Minibinder replacements against a Bacillota alpha/beta superfamily hydrolase

Target, an alpha/beta superfamily hydrolase from Bacillota: MFVQLNSIKMYYKRYGSGRPLILLHGNGEDHTIFREIIKPLSRNFTVYLPDSRGHGKSSGTGELHYMDMASDMAQFIRKLGIESPAFYGFSDGGIVGLLLASRRPGLISHLIVSGANLNPNGLKPELRIPLKFSYFWNRDPKVRLMLTEPSITRSQLKNIRAKTLVLAGSRDLVKESQTKEIARQIPRARLRILKGESHESYVVHNLSLAAIIEHELLR

Starting minibinder: MFDSRFQKLLNKVIKFVKKGGNDFDDLFKLIESLATFKLSPKIKKFLEILKADLKKFKAFKKKGNPPRSKEFLEDILEFLEFILEEYKEENED

A model of the two together, with the target as the first chain:
């Protein structure tokens, strides 16, 4: 399905019925990373799976900025008449979720973020440096986005009103200090560092994410 | 498993790059030598990334258009220093 936003045409899938829940993918991905968790979540939630600007079947192949992507999500919520959705964001989708919740306090009821960073230096060298190599050879806007943004301030984090669960793996590609800072600055945040998990291991094509989301949202 | 010869060679490569060594054939051979050691899958993966990008840069240089050599070498140096720290941590007692 498609929805026309102010500057892009956004592709999304929708499943189930109940409390609205948005699942937003990371850089260079699309909604398909969540395929395995659609069925279990659809029993209690109306699950929305948009493709971000310049990803999957969505338009907007030019220059990318996280604030524009957050604006897209605010427009998506309003144009579809989605009331007080819970929002789950993975990696880039987590960054978008933080910016959305900060800029539009009260728009979403609950925020869950996995592997979000506050700035490019929050990416460990094992990710950041190969991205620099990639960008050296191929000027991909998605790679440029990760190397130049975000720049999320403490005051922006403090402006988030939603109850928030901040997730990362203990072997994540985001520096644990930034994960902890995100959780420390958001007024109603909880932190879970998942022992033994990497950046994507509990998220991408993994059923275990459903249990984490349900536990947080249905408690 | 710790191998002091690997760490010594890695430190030598780091010093080579720090001194502005821009003989990429020599740098590639040094990275290949590092890859011959018995290493964890993680360290082997990092060295394979380095080798792949050096190979691309050598091919690009042969075409007579080697832009941003300093930028490329700075990124290489940062990754080599990261690999050294990862190796030390894997073998920390």

All structures and binding outcomes here were computed predictions, with no experimental measurements behind them.

Mutant 1. For the Phe57Met variant, predicted affinity declined from that of the starting design, which remained the reference. In binder helix 3, Phe57 had rested against target Phe136 and Trp137. The mutant could not be placed on the target reliably, so its contacts were unknown. In this sequence background, the rigid ring may have helped to seat the binder.

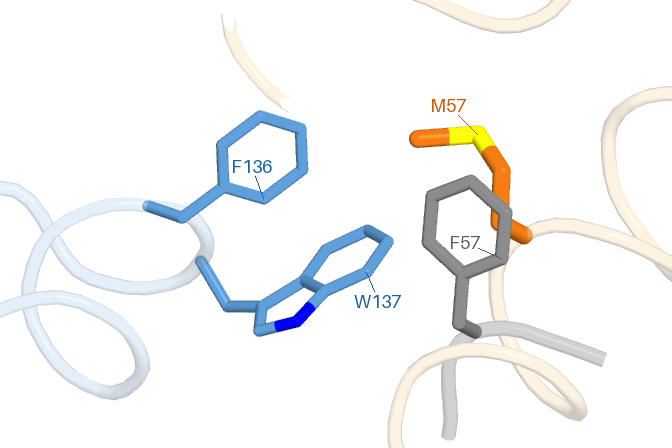
Phe57Met beside target Phe136 and Trp137, with the old side chain gray, the new one orange and target residues blue. Only one of the repeated predictions is pictured each time, with dashes for its possible hydrogen bonds; the text goes by what most predictions agree on, which may be fewer bonds.

Mutant 2. The bottom line on Asp53Gln/Arg68Lys/Leu77Ala was improved predicted binding. In helix 3, Gln53 kept the aspartate's contact with target Phe133 and its hydrogen bond to Trp137. In a binder loop, Lys68 lost the arginine's contact with target Phe136, including a hydrogen bond to its backbone, and stayed near the like-charged target Arg139. Position 77 in helix 4 had no steady target contact in either form, while binder Ile49 lost target Pro130. A neutral amide may have suited the aromatic surroundings better than a carboxylate, but no replacement was tested alone. This mutant became the reference.

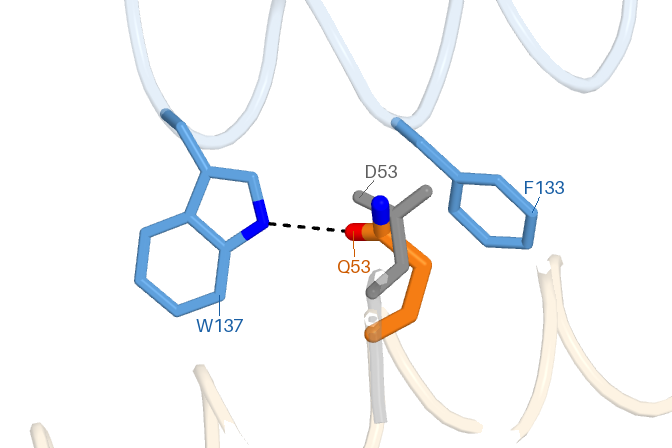
Asp53Gln with target Phe133 and Trp137.

Mutant 3. Given Gln53Ser, the binder was expected to bind the target worse. Serine still touched target Phe133 but lost the hydrogen bond to Trp137, probably because it was too short to reach. New contacts from binder Ile49 to target Pro130 and from binder Leu50 to target Phe133 apparently did not compensate. Gln53 was kept.

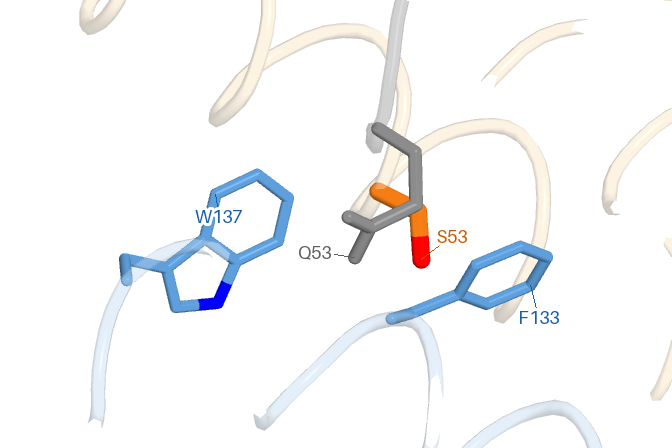
Gln53Ser with target Phe133 and Trp137.

Mutant 4. Following Phe72Glu, computed affinity stayed near that of the reference. Glutamate at this helix 4 position still lay against target Phe136. Binder Leu50, Gln53 and Phe60 gained contacts with target Phe133, Trp137 and Phe136, respectively, and binder Lys68 no longer sat near target Arg139. However, binder Asp75 lost target Phe133, and binder Glu78 lost its salt bridge to target Lys132. The gains and losses may have cancelled, and Phe72 was kept.

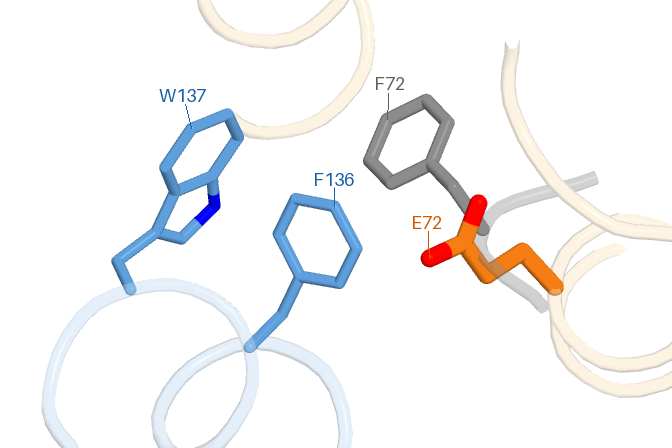
Phe72Glu with target Phe136 and Trp137.

Mutant 5. In the Glu78Asp/Phe79His/Phe82Arg variant, the modelled interaction was roughly preserved. All three positions lay in helix 4. The shorter Asp78 kept the salt bridge to target Lys132 but lost Arg128 and Ile129. His79 retained target Ile129 and Phe133 and added Lys132. Arg82 gave up the phenylalanine's contacts with target Pro125 and Glu126, formed a hydrogen bond to target Asn121, and lay against the like-charged Arg128. Added contacts, including some from binder Phe46 and Leu50, may have offset the losses. The reference was unchanged.

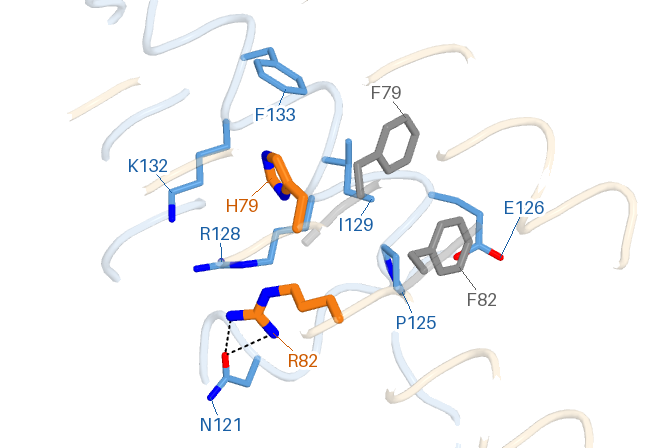
Phe79His/Phe82Arg with target Asn121, Pro125, Glu126, Arg128, Ile129, Lys132 and Phe133.

Mutant 6. For the Phe57Met variant, now made on the reference carrying Asp53Gln/Arg68Lys/Leu77Ala, predicted affinity improved. Methionine kept the ring's contacts with target Phe136 and Trp137, and binder Leu50 gained target Phe133. A flexible nonpolar chain can adapt to aromatic faces, but the same replacement had fared worse in mutant 1. Its benefit therefore seemed to depend on the background, possibly on Gln53 one helical turn away. This mutant became the reference.

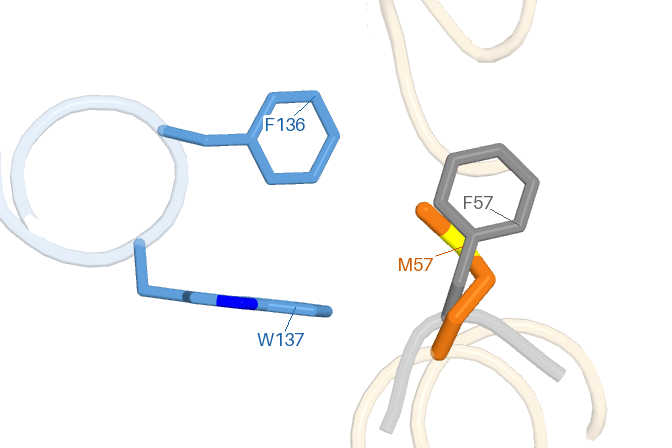
Phe57Met with target Phe136 and Trp137.

Mutant 7. The bottom line on Glu78Pro was far poorer predicted binding. Glu78 had formed salt bridges with target Arg128 and Lys132 and touched Ile129, whereas proline only grazed Ile129. Binder Phe79 also lost target Pro130. Besides removing the charge, proline lacks a backbone amide hydrogen and may have distorted helix 4. Glu78 was kept.

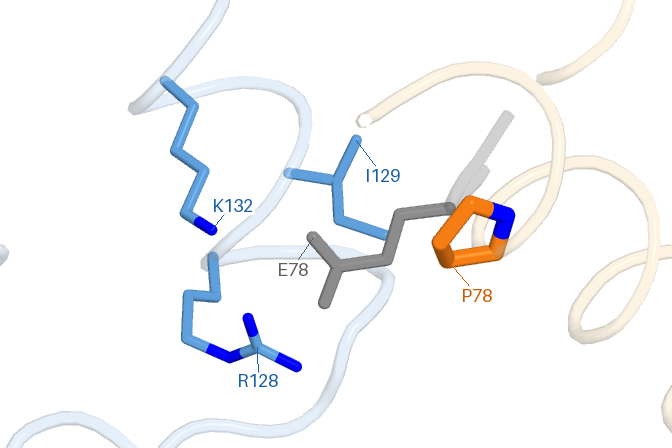
Glu78Pro with target Arg128, Ile129 and Lys132.

Mutant 8. Given Ile76Pro, the binder was expected to bind far worse. Ile76 had met target Phe133 from helix 4, and no dependable bound arrangement emerged for the mutant. Disruption of the helix was a plausible cause, though there were no new contacts to check it against. The reference stood.

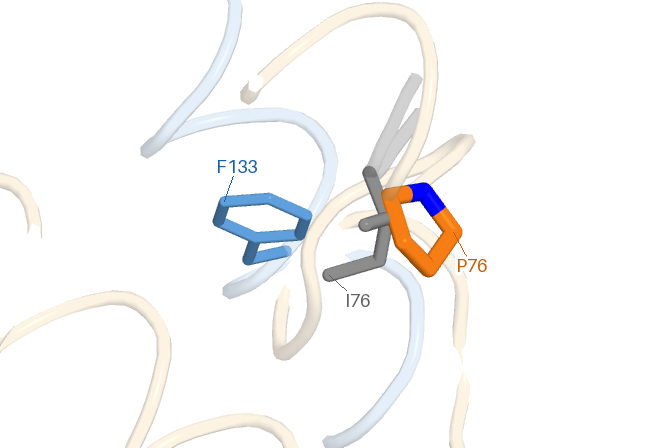
Ile76Pro laid onto the earlier design's pose, with target Phe133.

Mutant 9. Following Glu78Gly, computed affinity fell far below that of the reference. Like proline, glycine lost the salt bridges to target Arg128 and Lys132 and only brushed Ile129, and binder Phe79 again lost target Pro130. Aspartate had been tolerated here within mutant 5, which suggested that the negative charge mattered. Glycine and proline both form helices poorly, however, so charge and helix stability could not be separated. Glu78 stayed.

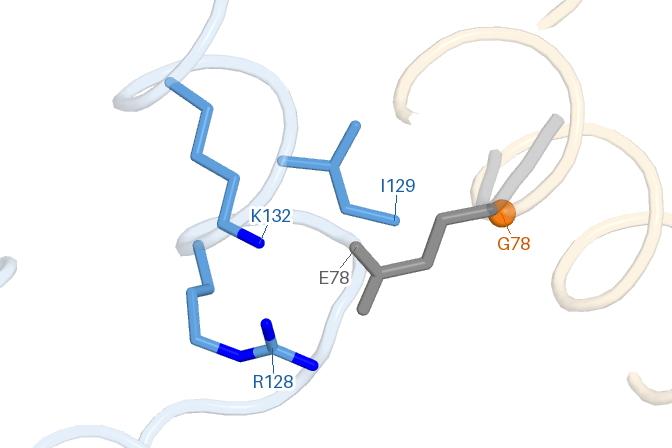
Glu78Gly with target Arg128, Ile129 and Lys132.

Mutant 10. In the Asp75Ile variant, the modelled interaction was strengthened. Isoleucine in helix 4 kept contact with target Lys132 and Phe133 while giving up the salt bridge to Lys132. A nonpolar side chain probably suited the phenyl ring and the lysine's hydrocarbon stem better than a carboxylate had. Binder Lys42 gained a salt bridge to target Glu126, and binder Phe72 and Glu78 settled against target Phe133 and Lys132, respectively. Binder Ile49 lost target Phe133, and binder Phe79 lost target Pro130. This mutant became the reference.

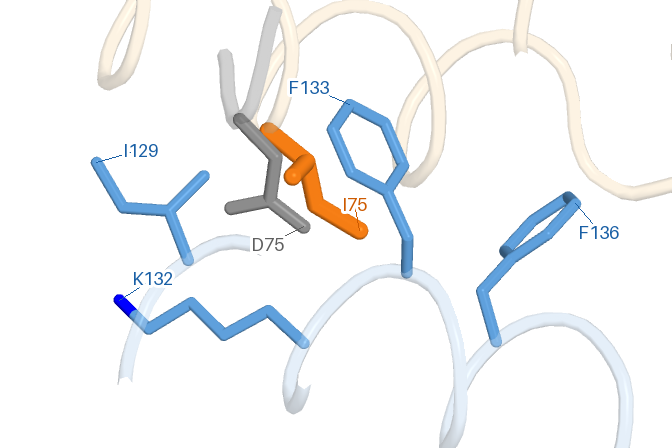
Asp75Ile with target Ile129, Lys132, Phe133 and Phe136.

Mutant 11. For the Lys56Arg/Phe60Ser/Ile76Val variant, predicted affinity held about steady. Arg56 and Ser60 in helix 3 still touched target Trp137, and Val76 still met target Phe133. Keeping these partners may explain why smaller side chains at 60 and 76 were tolerated. The reference was unchanged.

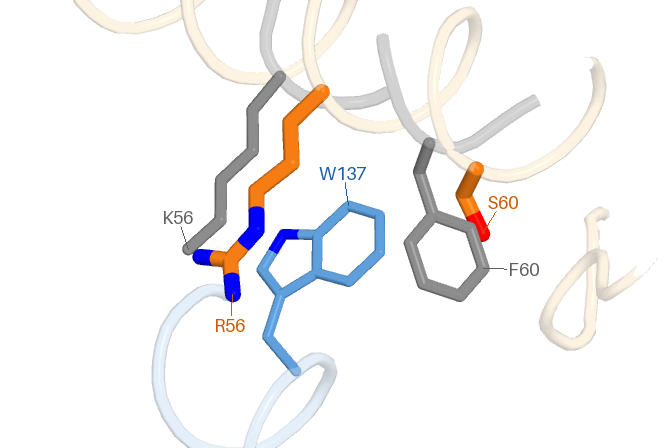
Lys56Arg/Phe60Ser with target Trp137.

Mutant 12. The bottom line on Phe79Tyr was that predicted binding was essentially unaffected. Either ring lay against target Ile129 and Phe133, so the hydroxyl seemed to add little. Binder Lys68 replaced binder Pro67 against target Phe136, and binder Lys42 lost its salt bridge to target Glu126. The reference kept Phe79.

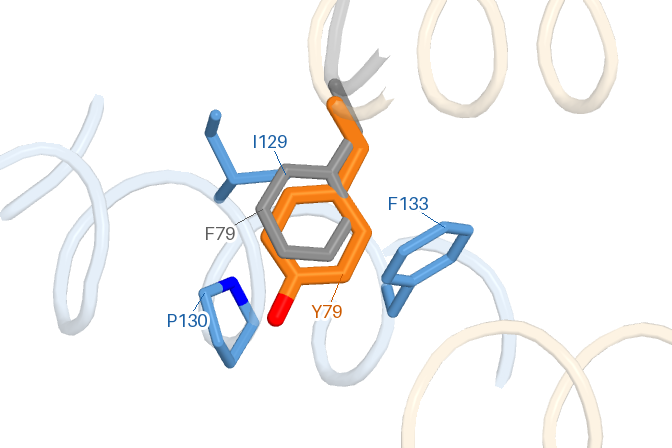
Phe79Tyr with target Ile129, Pro130 and Phe133.

Mutant 13. Given Glu32Lys/Phe46Arg/Leu73Arg, the binder was expected to bind much as before. Positions 32 in helix 2 and 73 in helix 4 made no lasting target contact before or after. In helix 3, Arg46 lost the phenylalanine's contact with target Glu126, and the salt bridge from binder Lys42 to that residue also disappeared. These contacts therefore appeared dispensable. The reference stood.

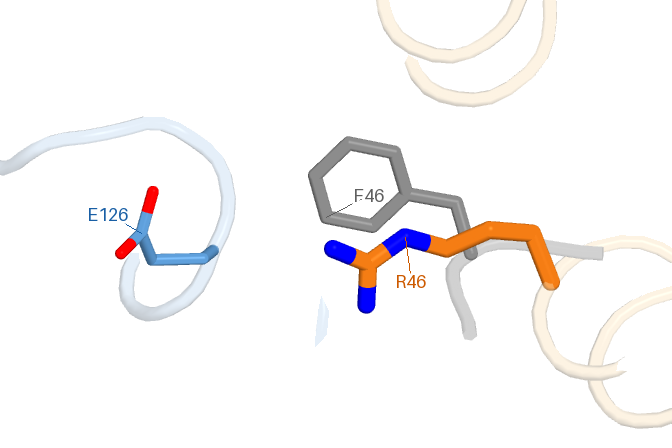
Phe46Arg with target Glu126.

Mutant 14. Following Ile49Phe/Lys56Arg/Phe79Tyr, computed affinity increased over the reference. In helix 3, Ile49 had lacked a steady target contact, whereas the larger Phe49 reached target Pro130 and Phe133. Arg56 stayed against target Trp137, and Tyr79 added target Pro130 to Ile129 and Phe133. Binder Lys42 lost its salt bridge to target Glu126. Because the other two replacements had appeared in neutral mutants, the new ring at 49 was a plausible contributor, but it was never tested alone and the three may have acted together. This mutant became the reference.

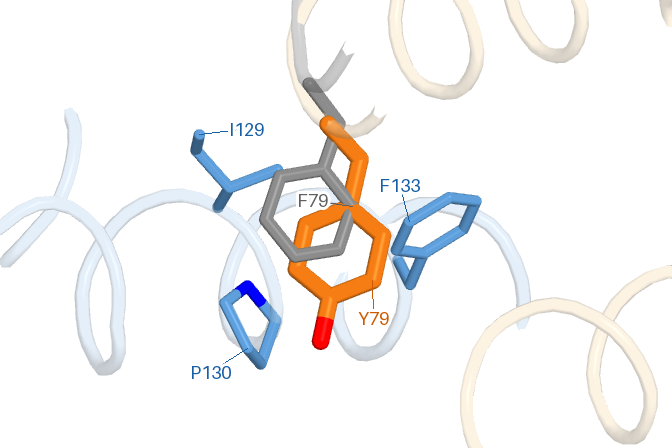
Phe79Tyr with target Ile129, Pro130 and Phe133.

Mutant 15. In the Gly21Ser/Ala59Gly/Ile76Val variant, the modelled interaction was roughly preserved. Loop position 21 and helix 3 position 59 had no persistent target contact in either form. Val76 kept target Phe133, and binder Lys68 gained target Phe136. The nearly unchanged interface was consistent with the outcome, and the replacements were not carried forward.

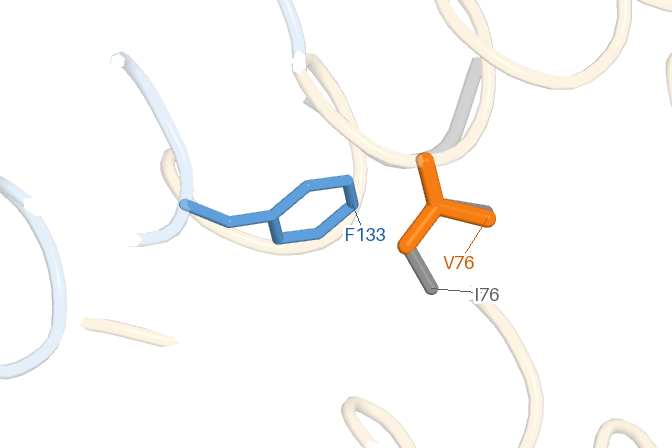
Ile76Val with target Phe133.

The best design was mutant 14, predicted to bind far better than the start. It carried Ile49Phe/Asp53Gln/Lys56Arg/Phe57Met/Arg68Lys/Asp75Ile/Leu77Ala/Phe79Tyr.

Final sequence: MFDSRFQKLLNKVIKFVKKGGNDFDDLFKLIESLATFKLSPKIKKFLEFLKAQLKRMKAFKKKGNPPKSKEFLEIIAEYLEFILEEYKEENED

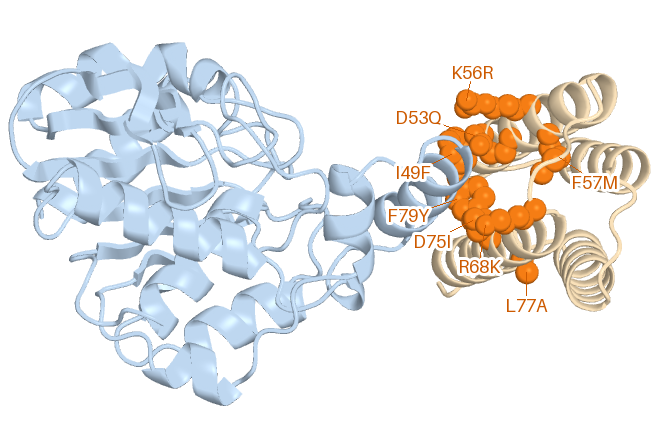
The final complex, with the target pale blue, the binder pale orange and side chains that differ from the start as orange spheres.

The predictions favored a largely nonpolar face on binder helices 3 and 4, covering target Ile129, Pro130, Phe133, Phe136 and Trp137. In the best binder, this meant aromatic rings at 49 and 79, isoleucine rather than aspartate at 75, and methionine at 57, which helped only in the later background. The favored polar groups were a side chain at 53 long enough to hydrogen-bond with target Trp137, such as glutamine, and an acid at 78 facing target Arg128 and Lys132. Binder positions 56, 60, 72, 76 and 82 also lined the interface but tolerated some replacements, mostly tested in combination. The predictions argued against serine at 53, proline at 76 or 78, and glycine at 78.